Interviewer: A tryptophan sits among the leucines and phenylalanines of a largely helical site on our target, a Fic family protein from Rufibacter sp. LB8. The binder is a 77-residue minibinder.

Target: MHKIAFEELYDWAGKYRTTQVQVGLLTPPPPKDIPVLLYQFVDNLNYKLSIAHTEKDHLEVLLYGHYEFVRIHPFNNGNGRTGRLLLNLLALKLGYQPMELYKREGDARGVYIQAMREADKGNFEALKELLRSELTRF

Starting binder: DDDDDDDEEDKSIFKILEKLAKAGFPFDMLVFVAFVLTGADDDEVIEFLYRQKKRLSKRKWRILLELVEEFLEERDD

The two are predicted to dock like this:
């Protein structure tokens, strides 16, 4: 599994951004690091999934899977969309309903954006709470 | 603000991932399909699809082929 995902990520490396970018206050990794970071990301996800037993563990997997992907910012475009789809793929794997953290309009979208900006500063509490609130809603 | 085309495409992609999961595709393959469908152009998606032929059973590859072809037709309309 890890070997297959690693080979596909490396073979697809020509699709990764080749420029250094700035996303608000976030400075994503240098482009040269993207293949190894994505390999590590998938490996870490598989590990976290293998040991996740409680709802608290599930929230940590969702938080990591969404935020770490967005932080790496591997593509020229579509990073936000991919991050949202990845979040919902993880939710499905863990037995939860899809979440609409960033397709919601108005104040809910602003809450998500602010939670992500706090995460950029190392404060994950707002993003955790947002994820938790979606787990209790159907 | 919300884009109706983005919302419908995102729903279509997630529905594809759900169907692949139910068909027994491993999680790391679902992650990679998500990457490809959101980030690649049509030619790149087709290249990815045919790379999977050697790695999947005939049944799983047929499922992936049908879902991806439908997706690409919708995107090109």
């Amino acid at each position: 599994m890890h070997k297959i995902a690693f080979e596909e990520l490396y073979d697809w490396a020509g699709k990764y951004r080749t420029t250094q970018v700035q996303v608000g206050l976030l400075t994503p990794p240098p482009p040269k690091d993207i293949p190894v970071l994505l390999y590590q990301f998938v490996d870490n996800l598989n590990y976290k999934l293998s040991i996740a037993h409680t709802e608290k563990d599930h929230l940590e997997v969702l938080l990591y899977g969404h935020y770490e992907f967005v932080r790496i910012h591997p593509f020229n475009n579509g990073n936000g969309r991919t991050g949202r789809l990845l979040l919902n793929l993880l939710a499905l794997k863990l037995g939860y309903q899809p979440m609409e953290l960033y397709k919601r309009e108005g104040d809910a979208r602003g809450v998500y954006i602010q939670a992500m900006r706090e995460a950029d500063k190392g404060n994950f509490e707002a993003l955790k709470e947002l994820l938790r609130s979606e787990l209790t809603r159907f | 603000d919300d884009d109706d085309d983005d919302d419908e495409e995102d729903k279509s992609i997630f529905k594809i991932l759900e169907k692949l999961a139910k068909a027994g595709f491993p999680f790391d393959m679902l992650v990679f399909v998500a990457f490809v469908l959101t980030g690649a152009d049509d030619d790149e998606v087709i290249e990815f699809l045919y790379r999977q032929k050697k790695r999947l059973s005939k049944r799983k590859w047929r499922i992936l082929l049908e879902l991806v072809e439908e997706f690409l037709e919708e995107r090109d309309d």

What are the answers based on?

Designer: Every structure and every effect on binding is computed, and none is measured. Each round is compared with the baseline, the best design so far.

Interviewer: Take F32L, in the binder's second helix. Is predicted binding preserved, improved or reduced?

Designer: Improved, so it enters the baseline. Phe32 lies against the target's Glu8, Leu9 and Trp12, while Leu32 settles on Leu9. The smaller, still hydrophobic side chain may fit more comfortably there.

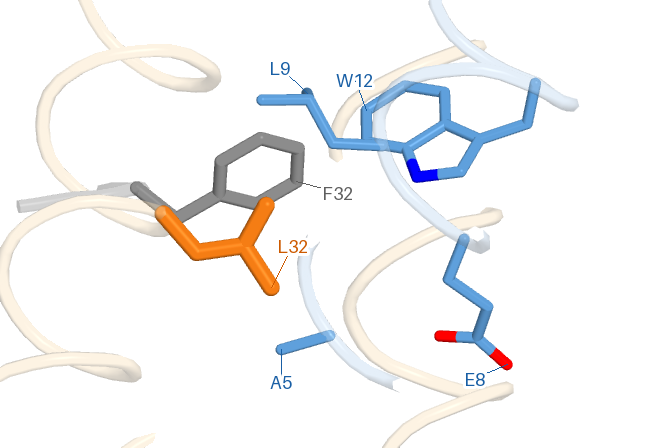
F32L beside the target's Glu8, Leu9 and Trp12, with the old side chain gray, the new one orange and target residues blue. Here and below, any dashes link polar atoms that lie close in one sampled model; some don't hold up in repeat predictions, and the text doesn't count them.

Interviewer: Does G39H, in the same helix, hold the target as well in the model?

Designer: Even better, and we keep it. Gly39 offers only a backbone hydrogen bond to the target's Lys15. His39 instead meets Trp12, Phe75 and Gly78 and hydrogen-bonds to Thr82. A ring with polar nitrogens plausibly suits this partly aromatic, partly polar spot.

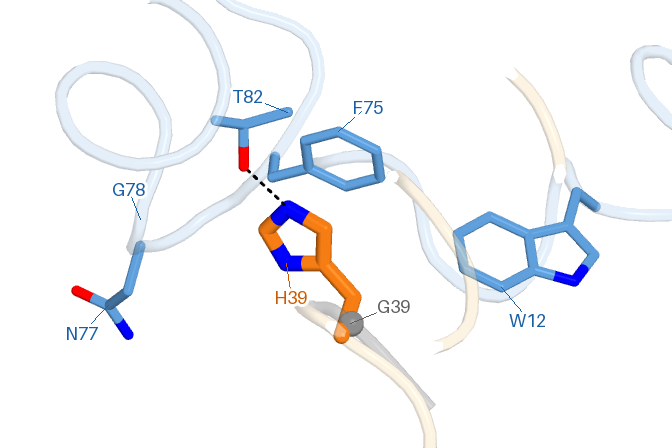
G39H with the target's Trp12, Phe75, Gly78 and Thr82.

Interviewer: Does L30I+L32T, also in that helix, raise predicted affinity?

Designer: No, it drops sharply, and the baseline stands. Binder position 30 moves from the target's Leu89 to Leu92, and Thr32 hydrogen-bonds to Glu8 but gives up Leu9. The whole binder shifts, breaking its Asp10 salt bridge to the target's Arg81. Both new side chains branch near the backbone, which can strain a helix, but neither can be blamed separately.

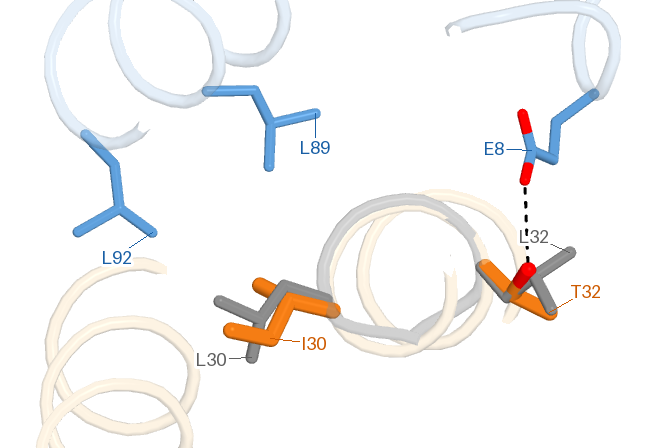
L30I+L32T near the target's Glu8, Leu89 and Leu92, with the old binder laid onto the new pose.

Interviewer: Suppose I say D6Q+T38V would impair recognition. True?

Designer: Not true; predicted recognition improves, and both are adopted. In the binder's opening loop, Gln6 rests against the target's Arg81, which Asp6 only grazes. In the second helix, Val38, like Thr38, just brushes Arg81, Thr82 and Leu85. Glutamine's reach or valine's nonpolar surface could help, but the credit belongs to the pair.

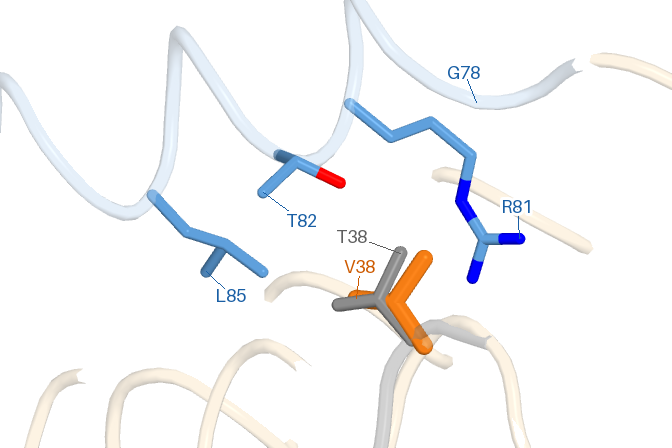
T38V with the target's Gly78, Arg81, Thr82 and Leu85.

Interviewer: What does D4E, in the opening loop, do to computed binding?

Designer: Binding is preserved, so Asp4 stays. Neither acid has a lasting target contact. The binder's Asp3 gains a salt bridge to the target's Arg104, without evident benefit.

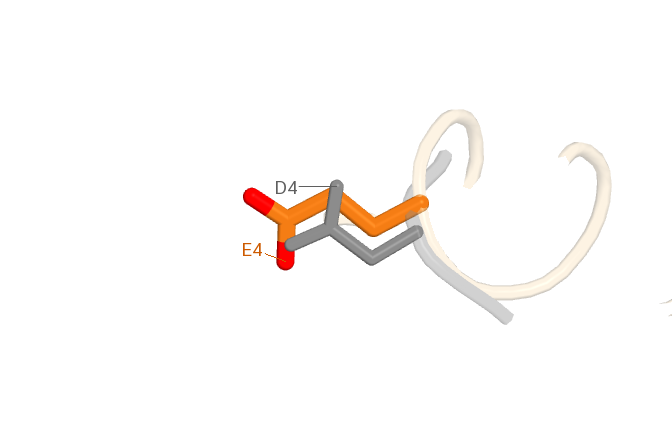
D4E, with no target residue close enough to draw.

Interviewer: With F14L in the first helix, is the modelled hold as good?

Designer: Just as good, though we don't adopt it. Leu14 loses the target's Leu85 but keeps Asn88, Leu92 and Pro98, while the binder's Phe27 picks up the target's Lys93. An aromatic ring seems optional here.

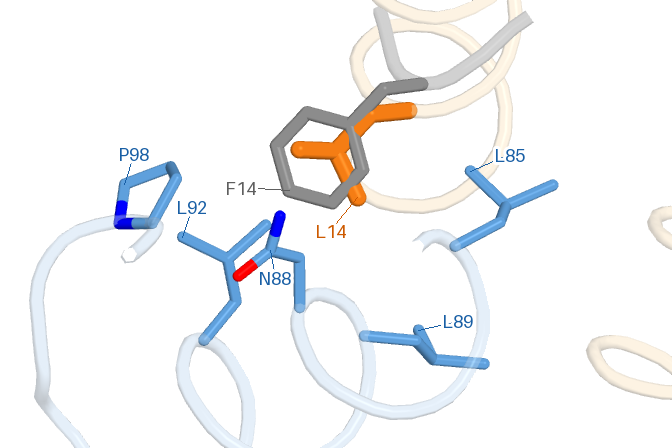
F14L among the target's Leu85, Asn88, Leu92 and Pro98.

Interviewer: Does D3E, back in the loop, improve expected affinity?

Designer: No, it is steady, and Asp3 remains. The longer acid keeps the same charge and likewise finds no regular partner on the target.

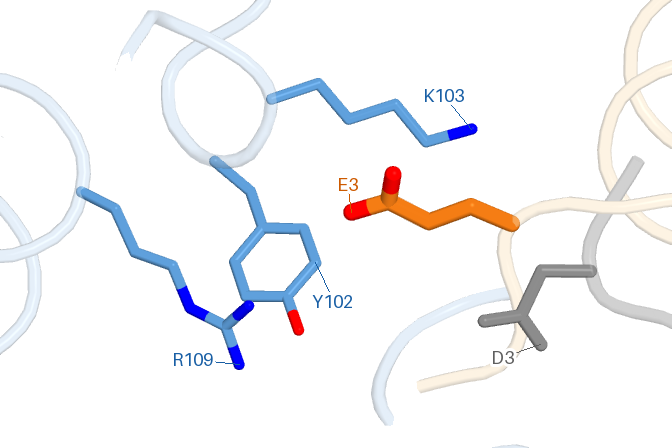
D3E near the target's Tyr102, Lys103 and Arg109.

Interviewer: Would P26S, just before the second helix, impair recognition?

Designer: No, predicted recognition is level, so we keep proline. Ser26 touches the target's Met1, where Pro26 has no stable contact. The target's Asn46 also loses the binder's Phe27 and gains a hydrogen bond from Asp28, perhaps an even trade.

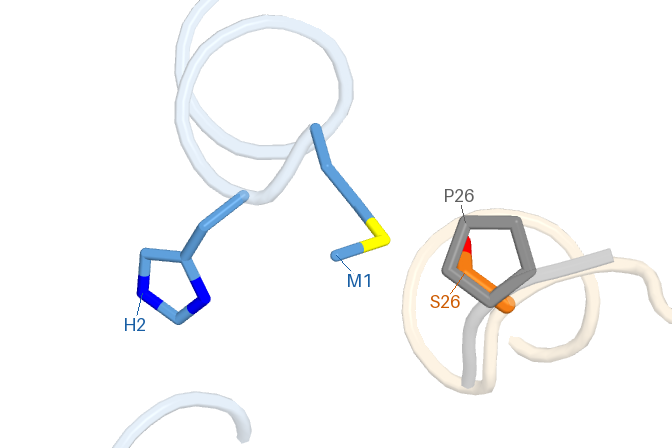
P26S beside the target's Met1 and His2.

Interviewer: Is modelled binding better, worse or preserved after D28S, early in that helix?

Designer: Preserved, leaving the baseline alone. Asp28 leans on the target's Ala5, whereas the shorter Ser28 only skims it and its neighbors. The negative charge appears dispensable.

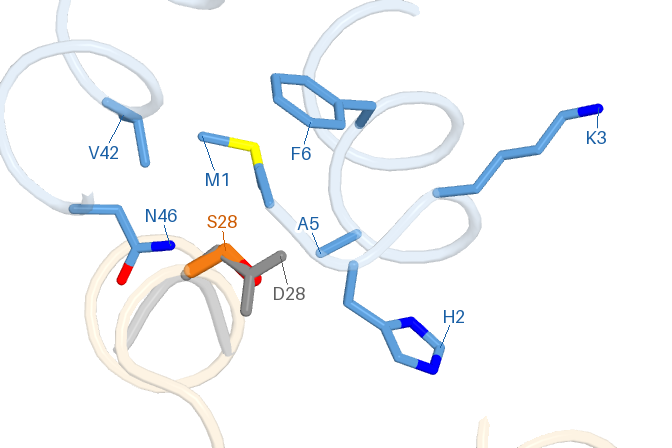
D28S with the target's Met1, His2, Ala5 and Val42.

Interviewer: Does A34I, midway along that helix, hold on as well?

Designer: Better, by prediction, and it joins the baseline. Ala34 makes no consistent contact, but Ile34 reaches the target's Thr82, Leu85, Leu86 and Leu89. It probably fills a hydrophobic space that alanine leaves open. The binder's Asp28 also gains a hydrogen bond to the backbone of the target's Ala5.

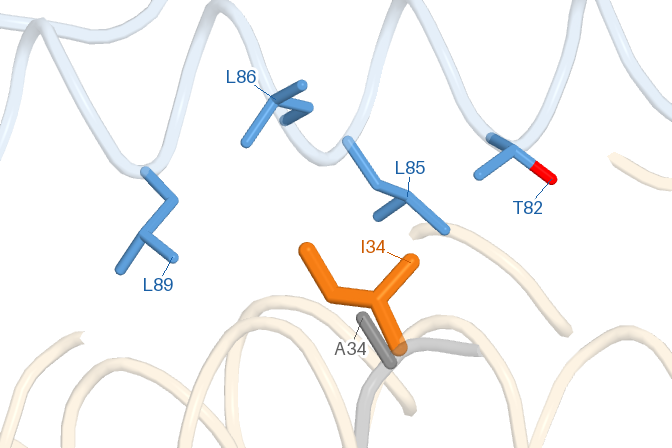
A34I against the target's Thr82, Leu85, Leu86 and Leu89.

Interviewer: Does P26S+D28A increase computed affinity?

Designer: No, it holds steady, and neither is retained. Ser26, like proline, has no lasting contact here. Ala28 gives up contact with the target's His2 and the hydrogen bond to Ala5, suggesting that this bond contributes little.

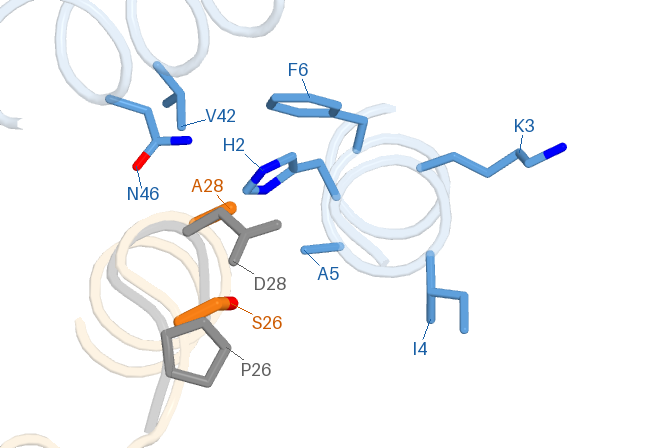
P26S+D28A near the target's His2, Ala5, Phe6 and Val42.

Interviewer: F27L, at the start of the second helix, would impair recognition. True?

Designer: Not true; it is predicted to stay level, and Phe27 remains. Phenylalanine spans the target's Leu45, Asn46, Leu49, Leu89 and Leu90, while leucine keeps only Leu45 and Asn46. The binder's Phe35 gains the target's Tyr16, but the contacts don't really explain why so much loss is tolerated.

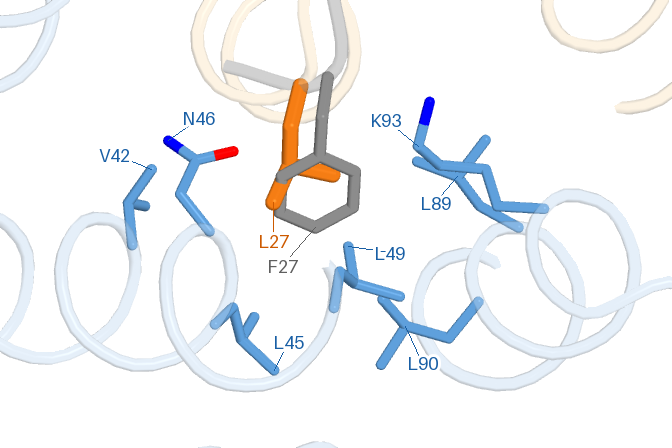
F27L with the target's Leu45, Asn46, Leu49, Leu89 and Leu90.

Interviewer: How does predicted binding respond to L30W, a turn further along?

Designer: It is greatly reduced, so Leu30 stays. Trp30 keeps the target's Leu89 and adds Lys93, but the binder's Ile34 loses the target's Thr82, Phe27 loses Asn46, and the Asp28 hydrogen bond goes. The bulky ring may keep the helix from seating properly. With the earlier isoleucine pair, this hints that position 30 is sensitive to shape.

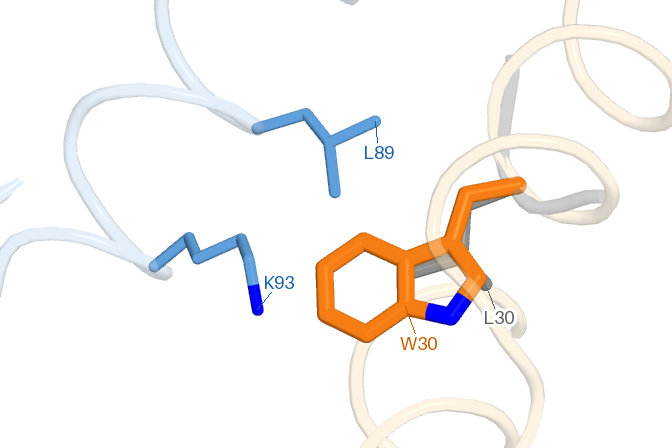
L30W beside the target's Leu89 and Lys93.

Interviewer: Does A40G, in the loop after that helix, hold on as well?

Designer: Yes, the computed hold is similar, and we stay with alanine. Its methyl group rests on the target's Trp12, which glycine hardly reaches, so that small contact seems expendable.

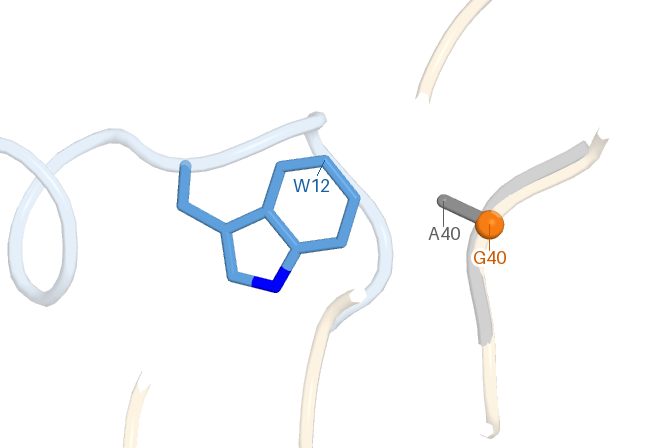
A40G next to the target's Trp12.

Interviewer: Does D2F, near the binder's amino terminus, improve affinity?

Designer: No, predicted affinity is steady, and Asp2 stays. Neither residue engages the target consistently, so the added ring has no surface to bury itself against.

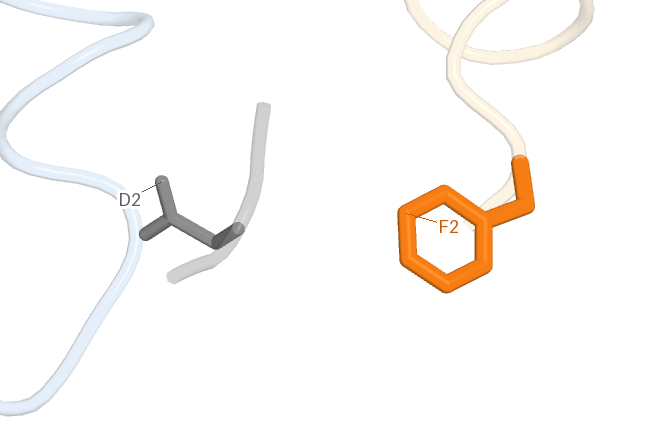
D2F, with the old binder laid onto the new pose and no target residue close enough to draw.

Interviewer: Would D41E, in the loop before the third helix, impair recognition?

Designer: No, modelled recognition is much the same, and so the baseline stands. Neither acid has a steady target partner. The binder's Phe35 loses the target's Trp12 and the Asp28 hydrogen bond lapses, at no apparent cost.

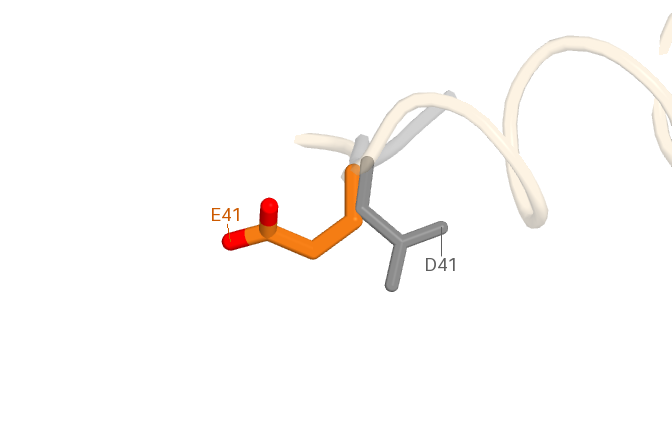
D41E, with no target residue within drawing range.

Interviewer: Is expected binding preserved, improved or reduced with D4E+A21I?

Designer: Preserved, and neither is carried forward. Glu4 again has no stable contact. In the first helix, Ala21 grazes the target's Leu92, while Ile21 presses on Leu89 and Leu92. Other binder residues already cover these leucines, which may limit the benefit.

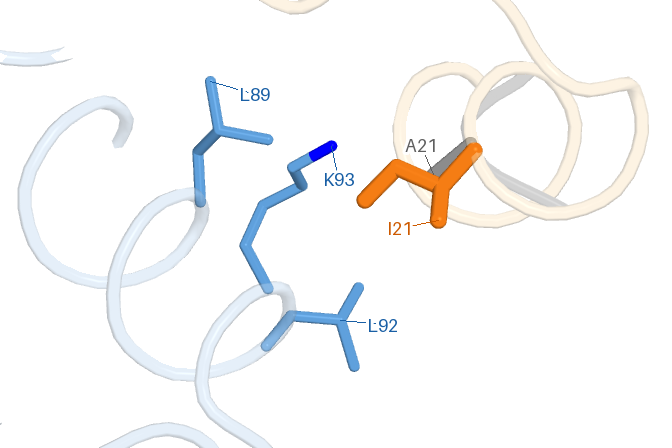
A21I near the target's Leu89, Leu92 and Lys93.

Interviewer: With Ile34 now present, does F14L hold on as well?

Designer: Yes, just as well in the prediction, and Phe14 stays. This time leucine loses the target's Leu92 as well as Leu85, keeping Asn88 and Pro98. Those remaining contacts are apparently enough.

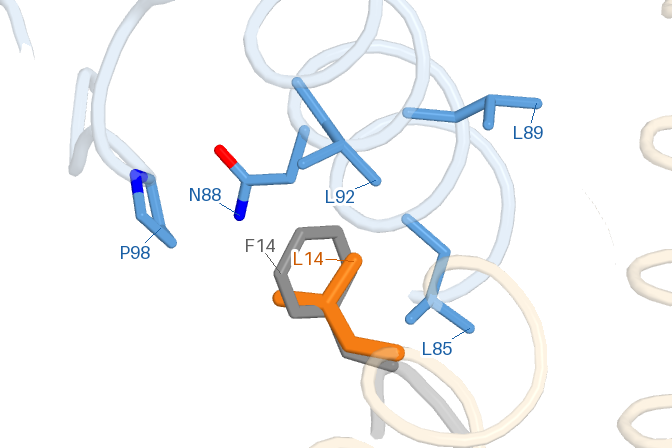
F14L with the target's Leu85, Asn88, Leu92 and Pro98.

Interviewer: Does V31I, in the second helix, raise computed affinity?

Designer: No, it is steady, so valine remains. Ile31 sits against the target's Val42 and Leu86, which Val31 only brushes. Meanwhile the binder's Phe27 loses the target's Asn46 and Asp28 loses its hydrogen bond, possibly offsetting the gain.

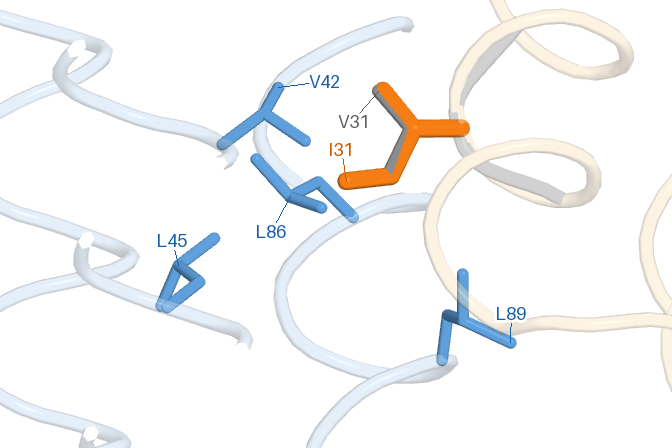
V31I among the target's Val42, Leu45, Leu86 and Leu89.

Interviewer: Which design comes out best overall?

Designer: The one carrying D6Q+F32L+A34I+T38V+G39H. It is predicted to bind far better than the start, with a confidently modelled interface.

Final binder: DDDDDQDEEDKSIFKILEKLAKAGFPFDMLVLVIFVLVHADDDEVIEFLYRQKKRLSKRKWRILLELVEEFLEERDD

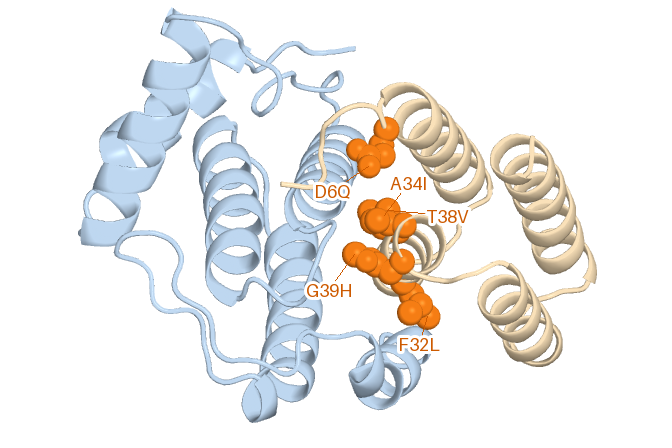
The final complex, with the target pale blue, the binder pale orange and side chains that differ from the start as orange spheres.

Interviewer: What does this target want from a binder?

Designer: The predictions favor a closely fitting, mostly hydrophobic second helix. That means leucine at 32 against the target's Leu9, isoleucine at 34 against Leu85, Leu86 and Leu89, and histidine at 39, meeting Trp12 and Phe75 while hydrogen-bonding to Thr82. The binder's Phe35 sits among the target's Leu9, Trp12, Phe69 and Phe75, though it is never varied. Binder positions 14 and 27 accept phenylalanine or leucine, and 31 valine or isoleucine.

Around this core, the binder's Glu9 and Asp10 pair with the target's Arg81, Glu44 with Lys15, and Arg51 and Arg55 with Glu8, all untested by replacement. Gln6 and Val38, both beside the target's Arg81, are favored as a pair.

The predictions argue for keeping leucine at 30 and avoiding tryptophan there, or isoleucine there combined with threonine at 32. They offer little reward for changing loop residues that have no steady contact with the target.